Client: A phenylalanine sits on one of the helices at my site on holo-[acyl-carrier-protein] synthase, with polar residues and a short loop nearby. I have a nanobody to set against it.

The target: MDIIAVGIDLVENSRIESVLNRFGDRFLKKIYRETELAYCFSMTNPIPHLSARFAAKEAVIKALGSPIAYWKDIEVFSKKNRAPQLFFHGEVLKLSSSRGVSSTYISLSHCRSTSAAVVILTG

The starting nanobody: EVQLVESGGGLVQAGGSLRLSCAASGSISSNSIVGWYRQAPGKQRVVVASIFGGTFRYYSNSVKGRFTISRDNAKNTVYLQMNSLKPEDTAVYYCWLRDWGRGLYWGQGTQVTVSS

In silico complex, binder last:
Amino acid sequence: MDIIAVGIDLVENSRIESVLNRFGDRFLKKIYRETELAYCFSMTNPIPHLSARFAAKEAVIKALGSPIAYWKDIEVFSKKNRAPQLFFHGEVLKLSSSRGVSSTYISLSHCRSTSAAVVILTG
Amino acid sequence: EVQLVESGGGLVQAGGSLRLSCAASGSISSNSIVGWYRQAPGKQRVVVASIFGGTFRYYSNSVKGRFTISRDNAKNTVYLQMNSLKPEDTAVYYCWLRDWGRGLYWGQGTQVTVSS
């Protein structure tokens, strides 16, 4: 298996907070899938988790060189006590397949101010 | 500073209903997150339900379909309608609020006891 691409992104939690405060539900419906929202809002403070998923989507877009941000085509699947997984849909699935991607790896982390994601695409 | 006051707890038979209320002492943003945690004897506090903005709601799997969270922004009050109650729902229920820029607030809790 060869590394096809690596993506990394950092997101300040306060910027996600500001967008939520300004745009409310419209932001959530544009960016996240229902499975992602269910996980994030199971936490008392969903902000770092929303930020980490936004960073993951950005990292994938960078890694693939996608000219268009198909946010909901990039799904971060999470269960408690399990490592997160990436699932691609729609246009992102098509693009990743055309690049020879067959496996994905993701790691997420956050501190009080910042959330981060790294993605590795292999084929 | 925001103070949260829960009410509506009590003793109820299995299959019954209760409505919890959480009143906030000051105005809260329509885009705040408000929710309910519960803590059963000897257990950790767990999320029950939360509401963000006007329409997005989360429910834990154990209460989905039986509990409904709602808010009345004019009254600065959040409600938890609990139907089809089970003995497993017995716990202290805590209201909580995250208001952007002001932080996270907790109520003192209200006891719900469901007898078989």

Consultant: That residue is the target's F41. Numbering is sequential along each chain, with no antibody scheme. Every structure and outcome here is a computed prediction, untested by experiment. The starting nanobody has no reliably modelled pose, and it is our first working design, the best so far against which each mutant is judged.

Client: How does L104D, in CDR3, fare against it?

Consultant: It is predicted to fare worse. A hydrophobic side chain becomes a charged one, but neither version has a dependable pose, so contacts can't explain the drop.

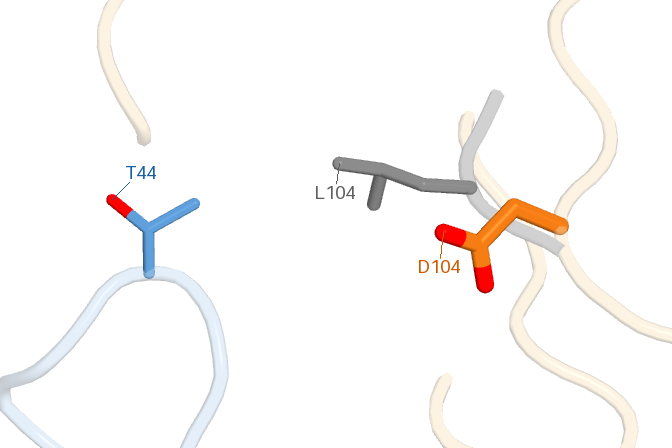
L104D near target T44, with the old side chain gray, the new one orange and the target's residues blue. Each close-up shows one of several predicted models, with close polar atoms joined by dashes; the text goes by what most predictions agree on, which may be fewer bonds.

Client: Do S50Y, F52W and F56L, all in CDR2, improve binding?

Consultant: No, the prediction is a regression. The pose remains uncertain, and no single mutation can be blamed.

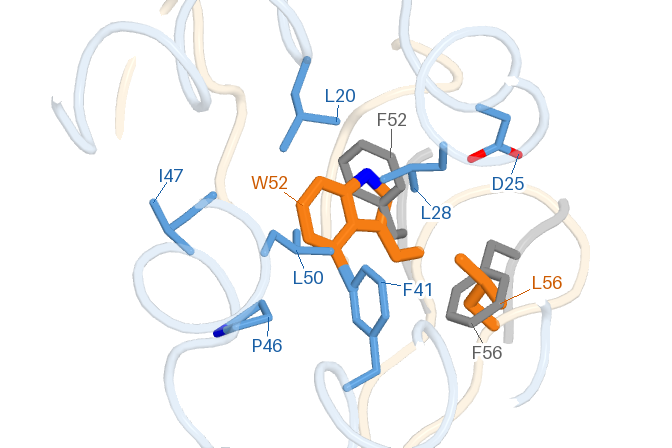
F52W and F56L near target L20, D25, L28 and F41.

Client: Up, down or flat for G54S and F56I in CDR2, with W100L in CDR3?

Consultant: Up, by prediction, and a pose emerges. Binder I56 rests against target L28, K29 and F41, and binder L100 against target E17, L20 and N21. S54 has no consistent partner in this model. The smaller aliphatic side chains may fit better than the rings did, though the mutations aren't separated. This becomes the working design.

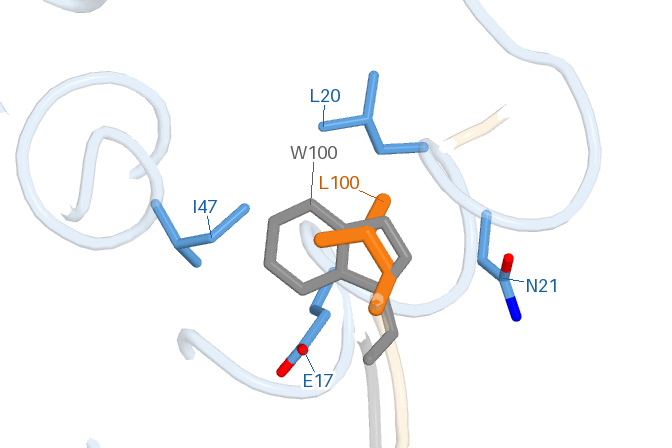
W100L near target E17, L20, N21 and I47.

Client: Does F52L hold on as well?

Consultant: No, it is predicted to hold far less well. The binder's F52 ring lies across target L20, G24, L28 and F41, and with leucine the pose becomes unreliable. Glycine has no side chain, so G24 probably leaves a hollow that a flat ring fills and leucine cannot.

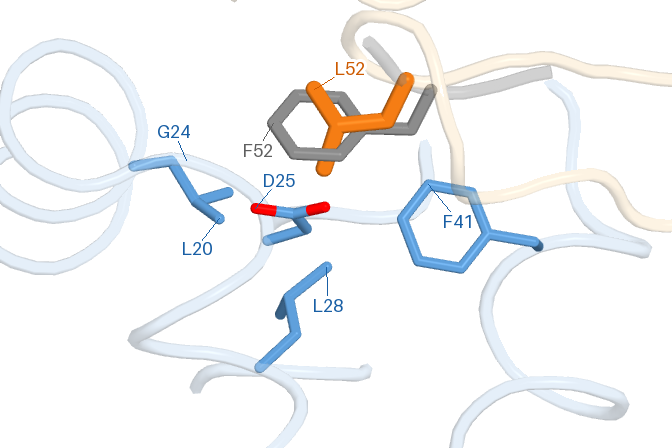
F52L near target L20, G24, D25, L28 and F41.

Client: Can I order R98L, in CDR3, without worrying about losing binding?

Consultant: Predicted binding improves. Arginine hydrogen-bonds to target N45 and the backbone of target T44, while leucine simply leans on N45. Those bonds may not repay the cost of drawing a flexible, charged side chain out of water. We keep L98.

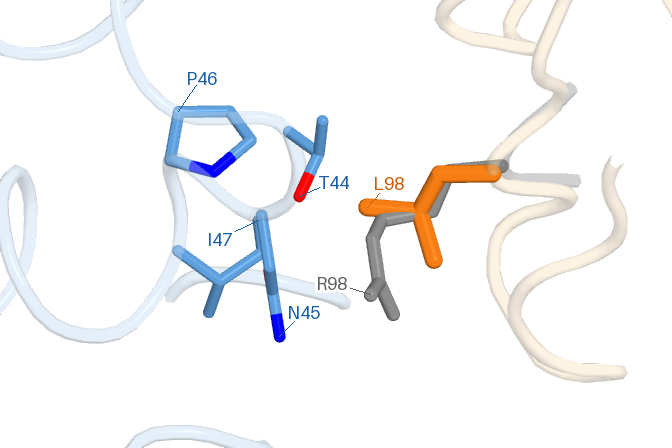
R98L near target T44, N45, P46 and I47.

Client: How does L100H compare with the working design?

Consultant: It fares far worse in the prediction. Leucine's contacts with target E17, L20 and N21 give way to an uncertain pose. A polar ring probably sits poorly against L20 and the carbon stems of its neighbors.

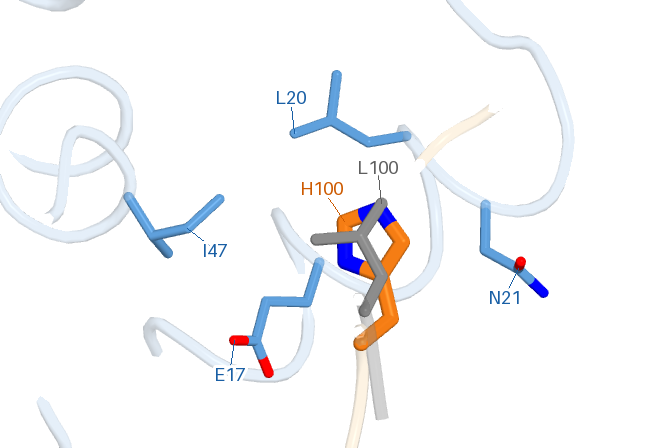
L100H near target E17, L20, N21 and I47.

Client: Are F52G, S54Y and Y58W together an improvement?

Consultant: No, a large predicted regression, with no credible pose. In the working design, binder S54 now hydrogen-bonds to target D25, and binder Y58 covers target A38, F41 and S42. Both are altered, though losing the F52 ring might suffice, given F52L.

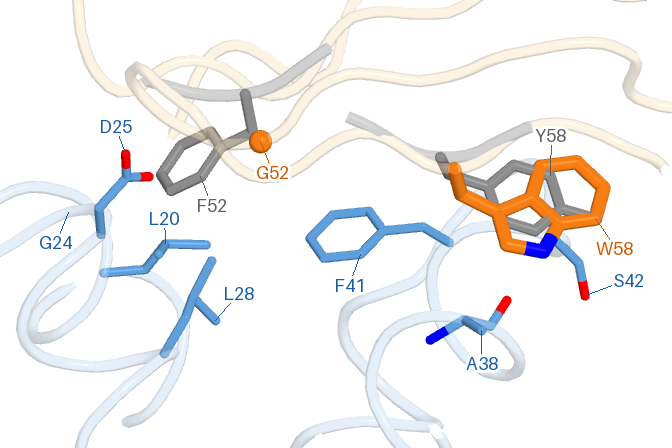
F52G and Y58W near target L20, G24, L28, A38, F41 and S42.

Client: Which way does binding go with G53H, Y58L and L100Y?

Consultant: Sharply down, as modelled, and the pose is lost. Binder G53 only grazes target D25, possibly with little room for a side chain. The mutant also removes the binder's ring beside target F41 and puts another polar ring at 100. Any of these could be responsible.

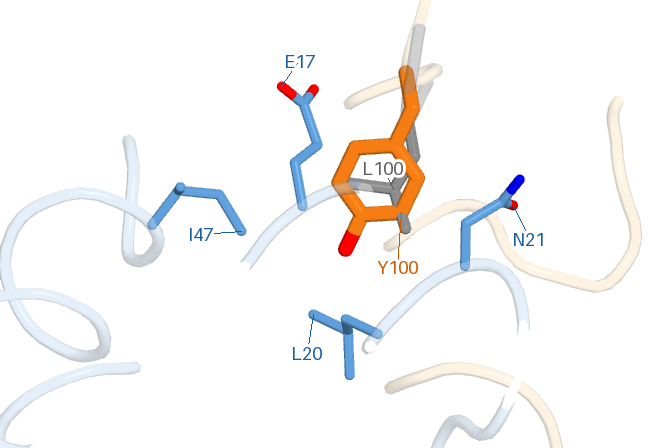
L100Y near target E17, L20, N21 and I47.

Client: Does the mutant with S54L, I56F and Y58I keep its hold?

Consultant: It is expected to hold less well, though it keeps a pose. Binder F56 adds target K29 and L37, I58 trades target A38 and S42 for L37, and L98 reaches target I47. But binder positions 54 and 55 lose their hydrogen bonds to target D25, and binder F52 leaves F41. The added hydrophobic contact apparently doesn't compensate.

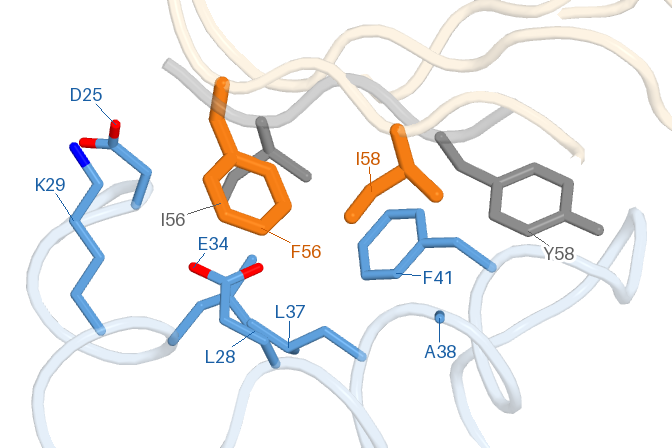
I56F and Y58I near target D25, L28, K29, L37, A38 and F41.

Client: Is L100F safe to order?

Consultant: No, predicted binding drops. Phenylalanine keeps leucine's partners, target E17, L20 and N21, and adds I47, but the backbone of binder G101 loses its hydrogen bond to E17. The bulkier ring may nudge the loop out of position.

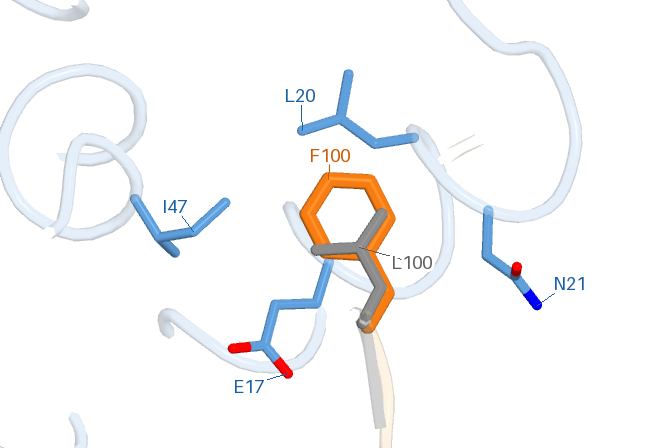
L100F near target E17, L20, N21 and I47.

Client: How does D99Q, in CDR3, fare?

Consultant: Better, according to the prediction, so we keep it. Aspartate has no lasting contact and glutamine only brushes target E17, so contacts explain little. Removing a negative charge near that glutamate may help.

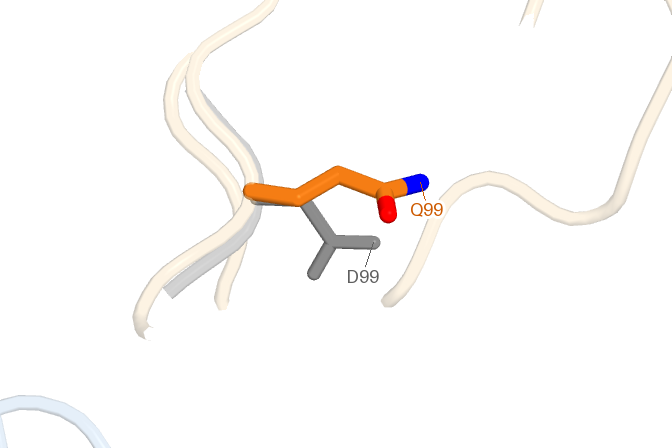
D99Q, with no target residue close enough to be drawn.

Client: Do T55S, L98R and L100W improve on that?

Consultant: No, they are a large predicted regression. Binder S55 still bonds to target D25 but loses threonine's bond to K29. R98 regains the target T44 backbone, W100 adds target I47, and binder R57 forms salt bridges with target D25 and E34. Meanwhile binder N31 loses its packing against target N21, S54 its side-chain bond to D25, and I56 its contact with F41. Restoring the starting residues at 98 and 100 may distort the fit despite the new salt bridges.

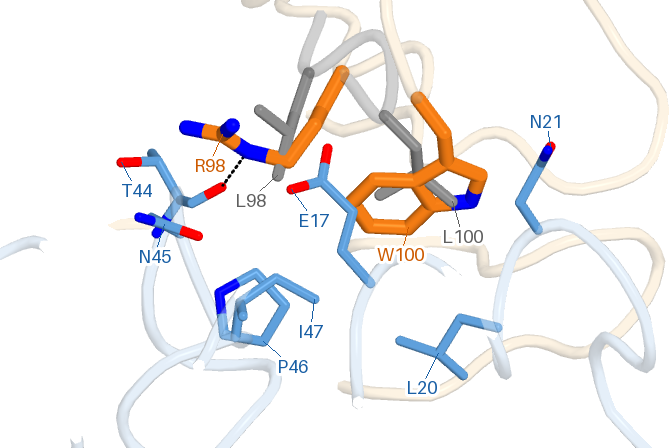
L98R and L100W near target E17, L20, N21, T44, N45 and I47.

Client: Up, down or flat for I56D?

Consultant: Far down, by prediction, with no trustworthy pose. Isoleucine sits against target D25, K29 and F41. Aspartate would remove hydrophobic cover from F41 and bring a like charge up to D25, which the nearby lysine apparently can't offset.

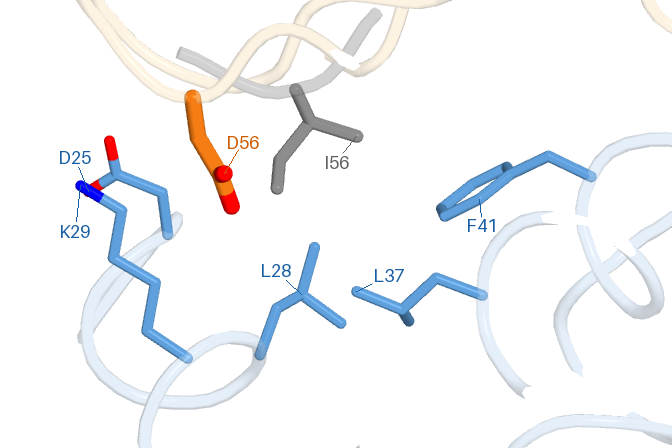
I56D near target D25, L28, K29, L37 and F41.

Client: With S50E, W96N and Q99K, does it hold as well as before?

Consultant: No, the modelled hold is far weaker and the pose uncertain. Binder S50 hydrogen-bonds to the target F41 backbone, W96 lies against target T44, and Q99 skims target E17. Glutamate may crowd that backbone and asparagine would cover less of T44, but the effects can't be separated.

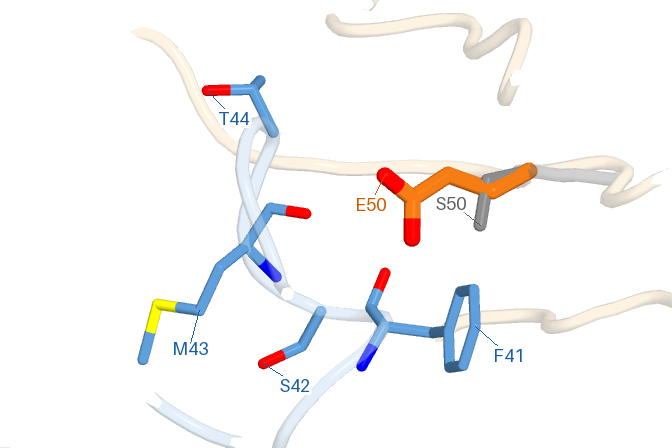
S50E near target F41, S42, M43 and T44, with the mutant laid onto the earlier design's pose.

Client: Can I order G101L, in CDR3, without losing binding?

Consultant: Yes, binding is expected to improve. The binder's backbone bond to target E17 survives, and leucine adds contact with E17 and N21. Even polar helix residues offer carbon surface that a hydrophobic side chain can cover. L101 joins the working design.

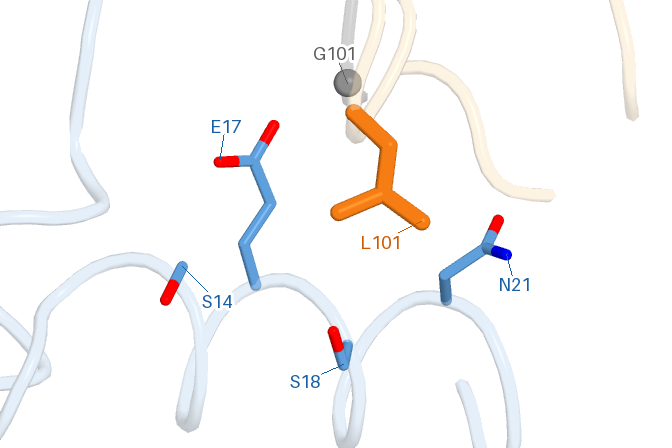
G101L near target S14, E17, S18 and N21.

Client: How do N31L, in CDR1, and F52I and I56L fare together?

Consultant: Far worse in the prediction, with no settled pose. Binder N31 hydrogen-bonds to the target N21 backbone, which a leucine side chain can't do. The F52 ring goes again, and the branching changes at 56, beside target L28 and F41. The ring is a likely culprit, but it isn't isolated here.

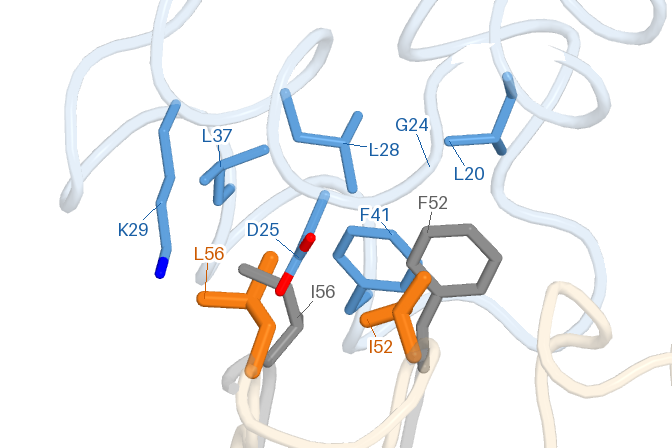
F52I and I56L near target L20, G24, D25, L28 and F41.

Client: Are T55F, L98F and L104M an improvement?

Consultant: Yes, a predicted improvement, and we carry them all forward. Binder F55 gives up threonine's side-chain bonds to target D25 and K29 but lies against both, keeping the backbone bond to D25. F98 extends from target N45 to E17, P46 and I47. M104 settles against target T44 and N45, where leucine only grazed T44. Binder W106 also reaches T44, while S54 loses its side-chain bond to D25. Broader coverage of the target's loop plausibly helps, though the credit is shared.

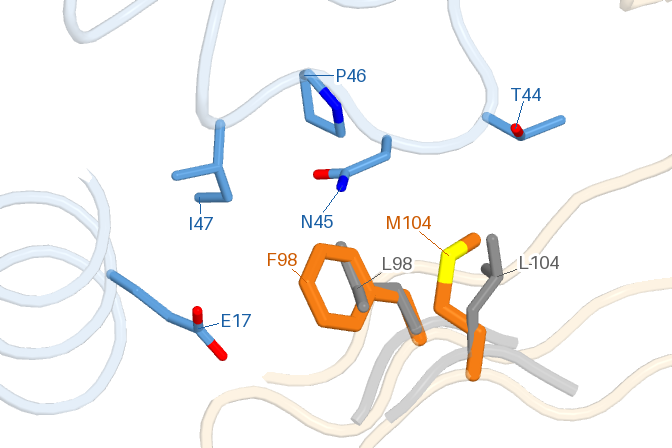
L98F and L104M near target E17, T44, N45, P46 and I47.

Client: Which way does M104S move binding?

Consultant: Steeply down, as computed. Serine keeps neither of methionine's contacts with target T44 and N45. Binder F98 also loses target E17, and F52 and the F55 backbone lose target D25. New hydrogen bonds, from binder Y37 to T44 and S54 to D25, don't rescue it. A long nonpolar side chain here seems to steady the wider interface.

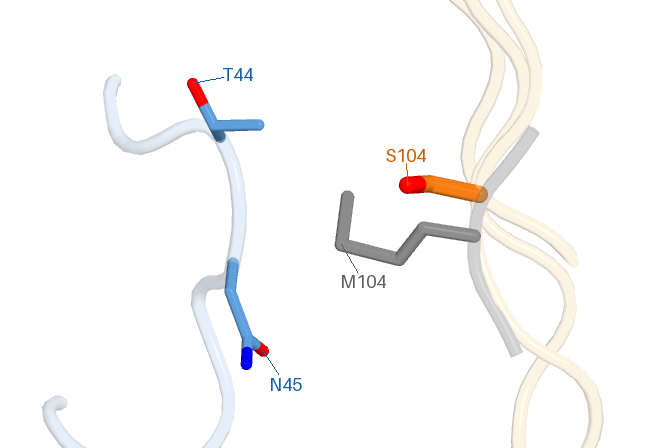
M104S near target T44 and N45.

Client: Does the mutant with S54H, F98S and L101S hold on as well?

Consultant: No, it is predicted to hold far less well. Binder H54 keeps the backbone bond to target D25, but S98 loses the ring's contacts. S101 adds a hydrogen bond to target E17 while giving up packing against E17, S18 and N21. Binder L100 shifts from target L20 and N21 to I47, and I56 leaves target L28. Lost nonpolar coverage is the likely cause.

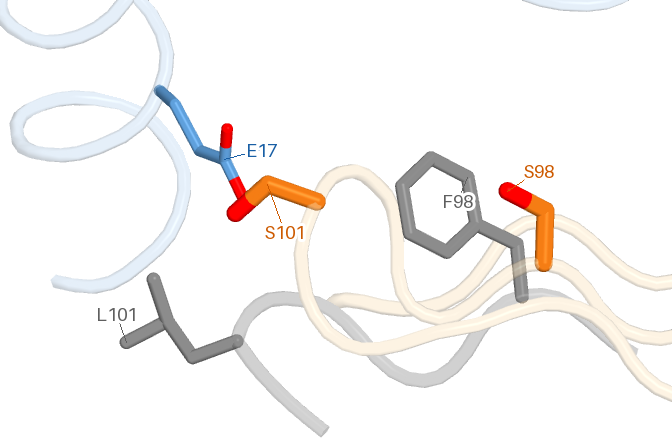
F98S and L101S with target E17, the old binder laid onto the new pose.

Client: Which design comes out best overall?

Consultant: The one carrying G54S, T55F, F56I, R98F, D99Q, W100L, G101L and L104M. It is predicted to bind far better than the start, with a confidently modelled interface.

Its sequence: EVQLVESGGGLVQAGGSLRLSCAASGSISSNSIVGWYRQAPGKQRVVVASIFGSFIRYYSNSVKGRFTISRDNAKNTVYLQMNSLKPEDTAVYYCWLFQLLRGMYWGQGTQVTVSS

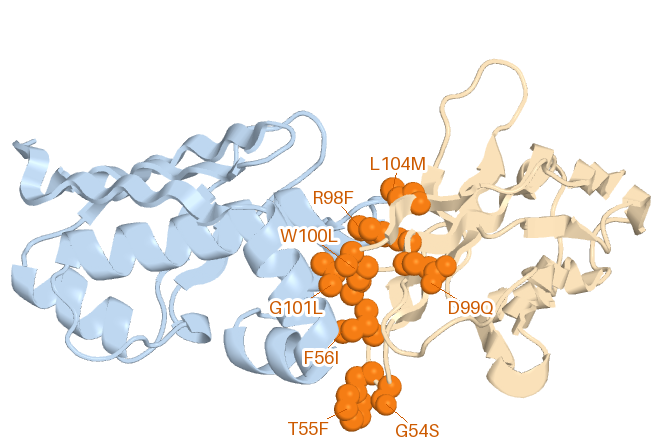
The final complex, target pale blue and binder pale orange, with side chains that differ from the start as orange spheres.

Client: So what does this target want from a binder?

Consultant: The predictions favor hydrophobic cover around target F41: phenylalanine at binder 52 over target L20, G24 and L28, isoleucine at 56, and probably tyrosine at 58. Along the helix bearing target E17 and N21, they favor leucines at binder 100 and 101, with neutral glutamine at 99. Over the target's stretch from T44 to I47, they favor large nonpolar side chains, F98 and M104, alongside W96. The favored design also keeps backbone hydrogen bonds from binder 54 and 55 to target D25 and from 101 to target E17, plus binder N31's bond to the target N21 backbone.

They argue against losing the ring at binder 52, putting a ring at 100, placing aspartate at 56 or 99, and using short polar side chains at 104. Extra hydrogen bonds or salt bridges don't appear to repay lost packing on this surface.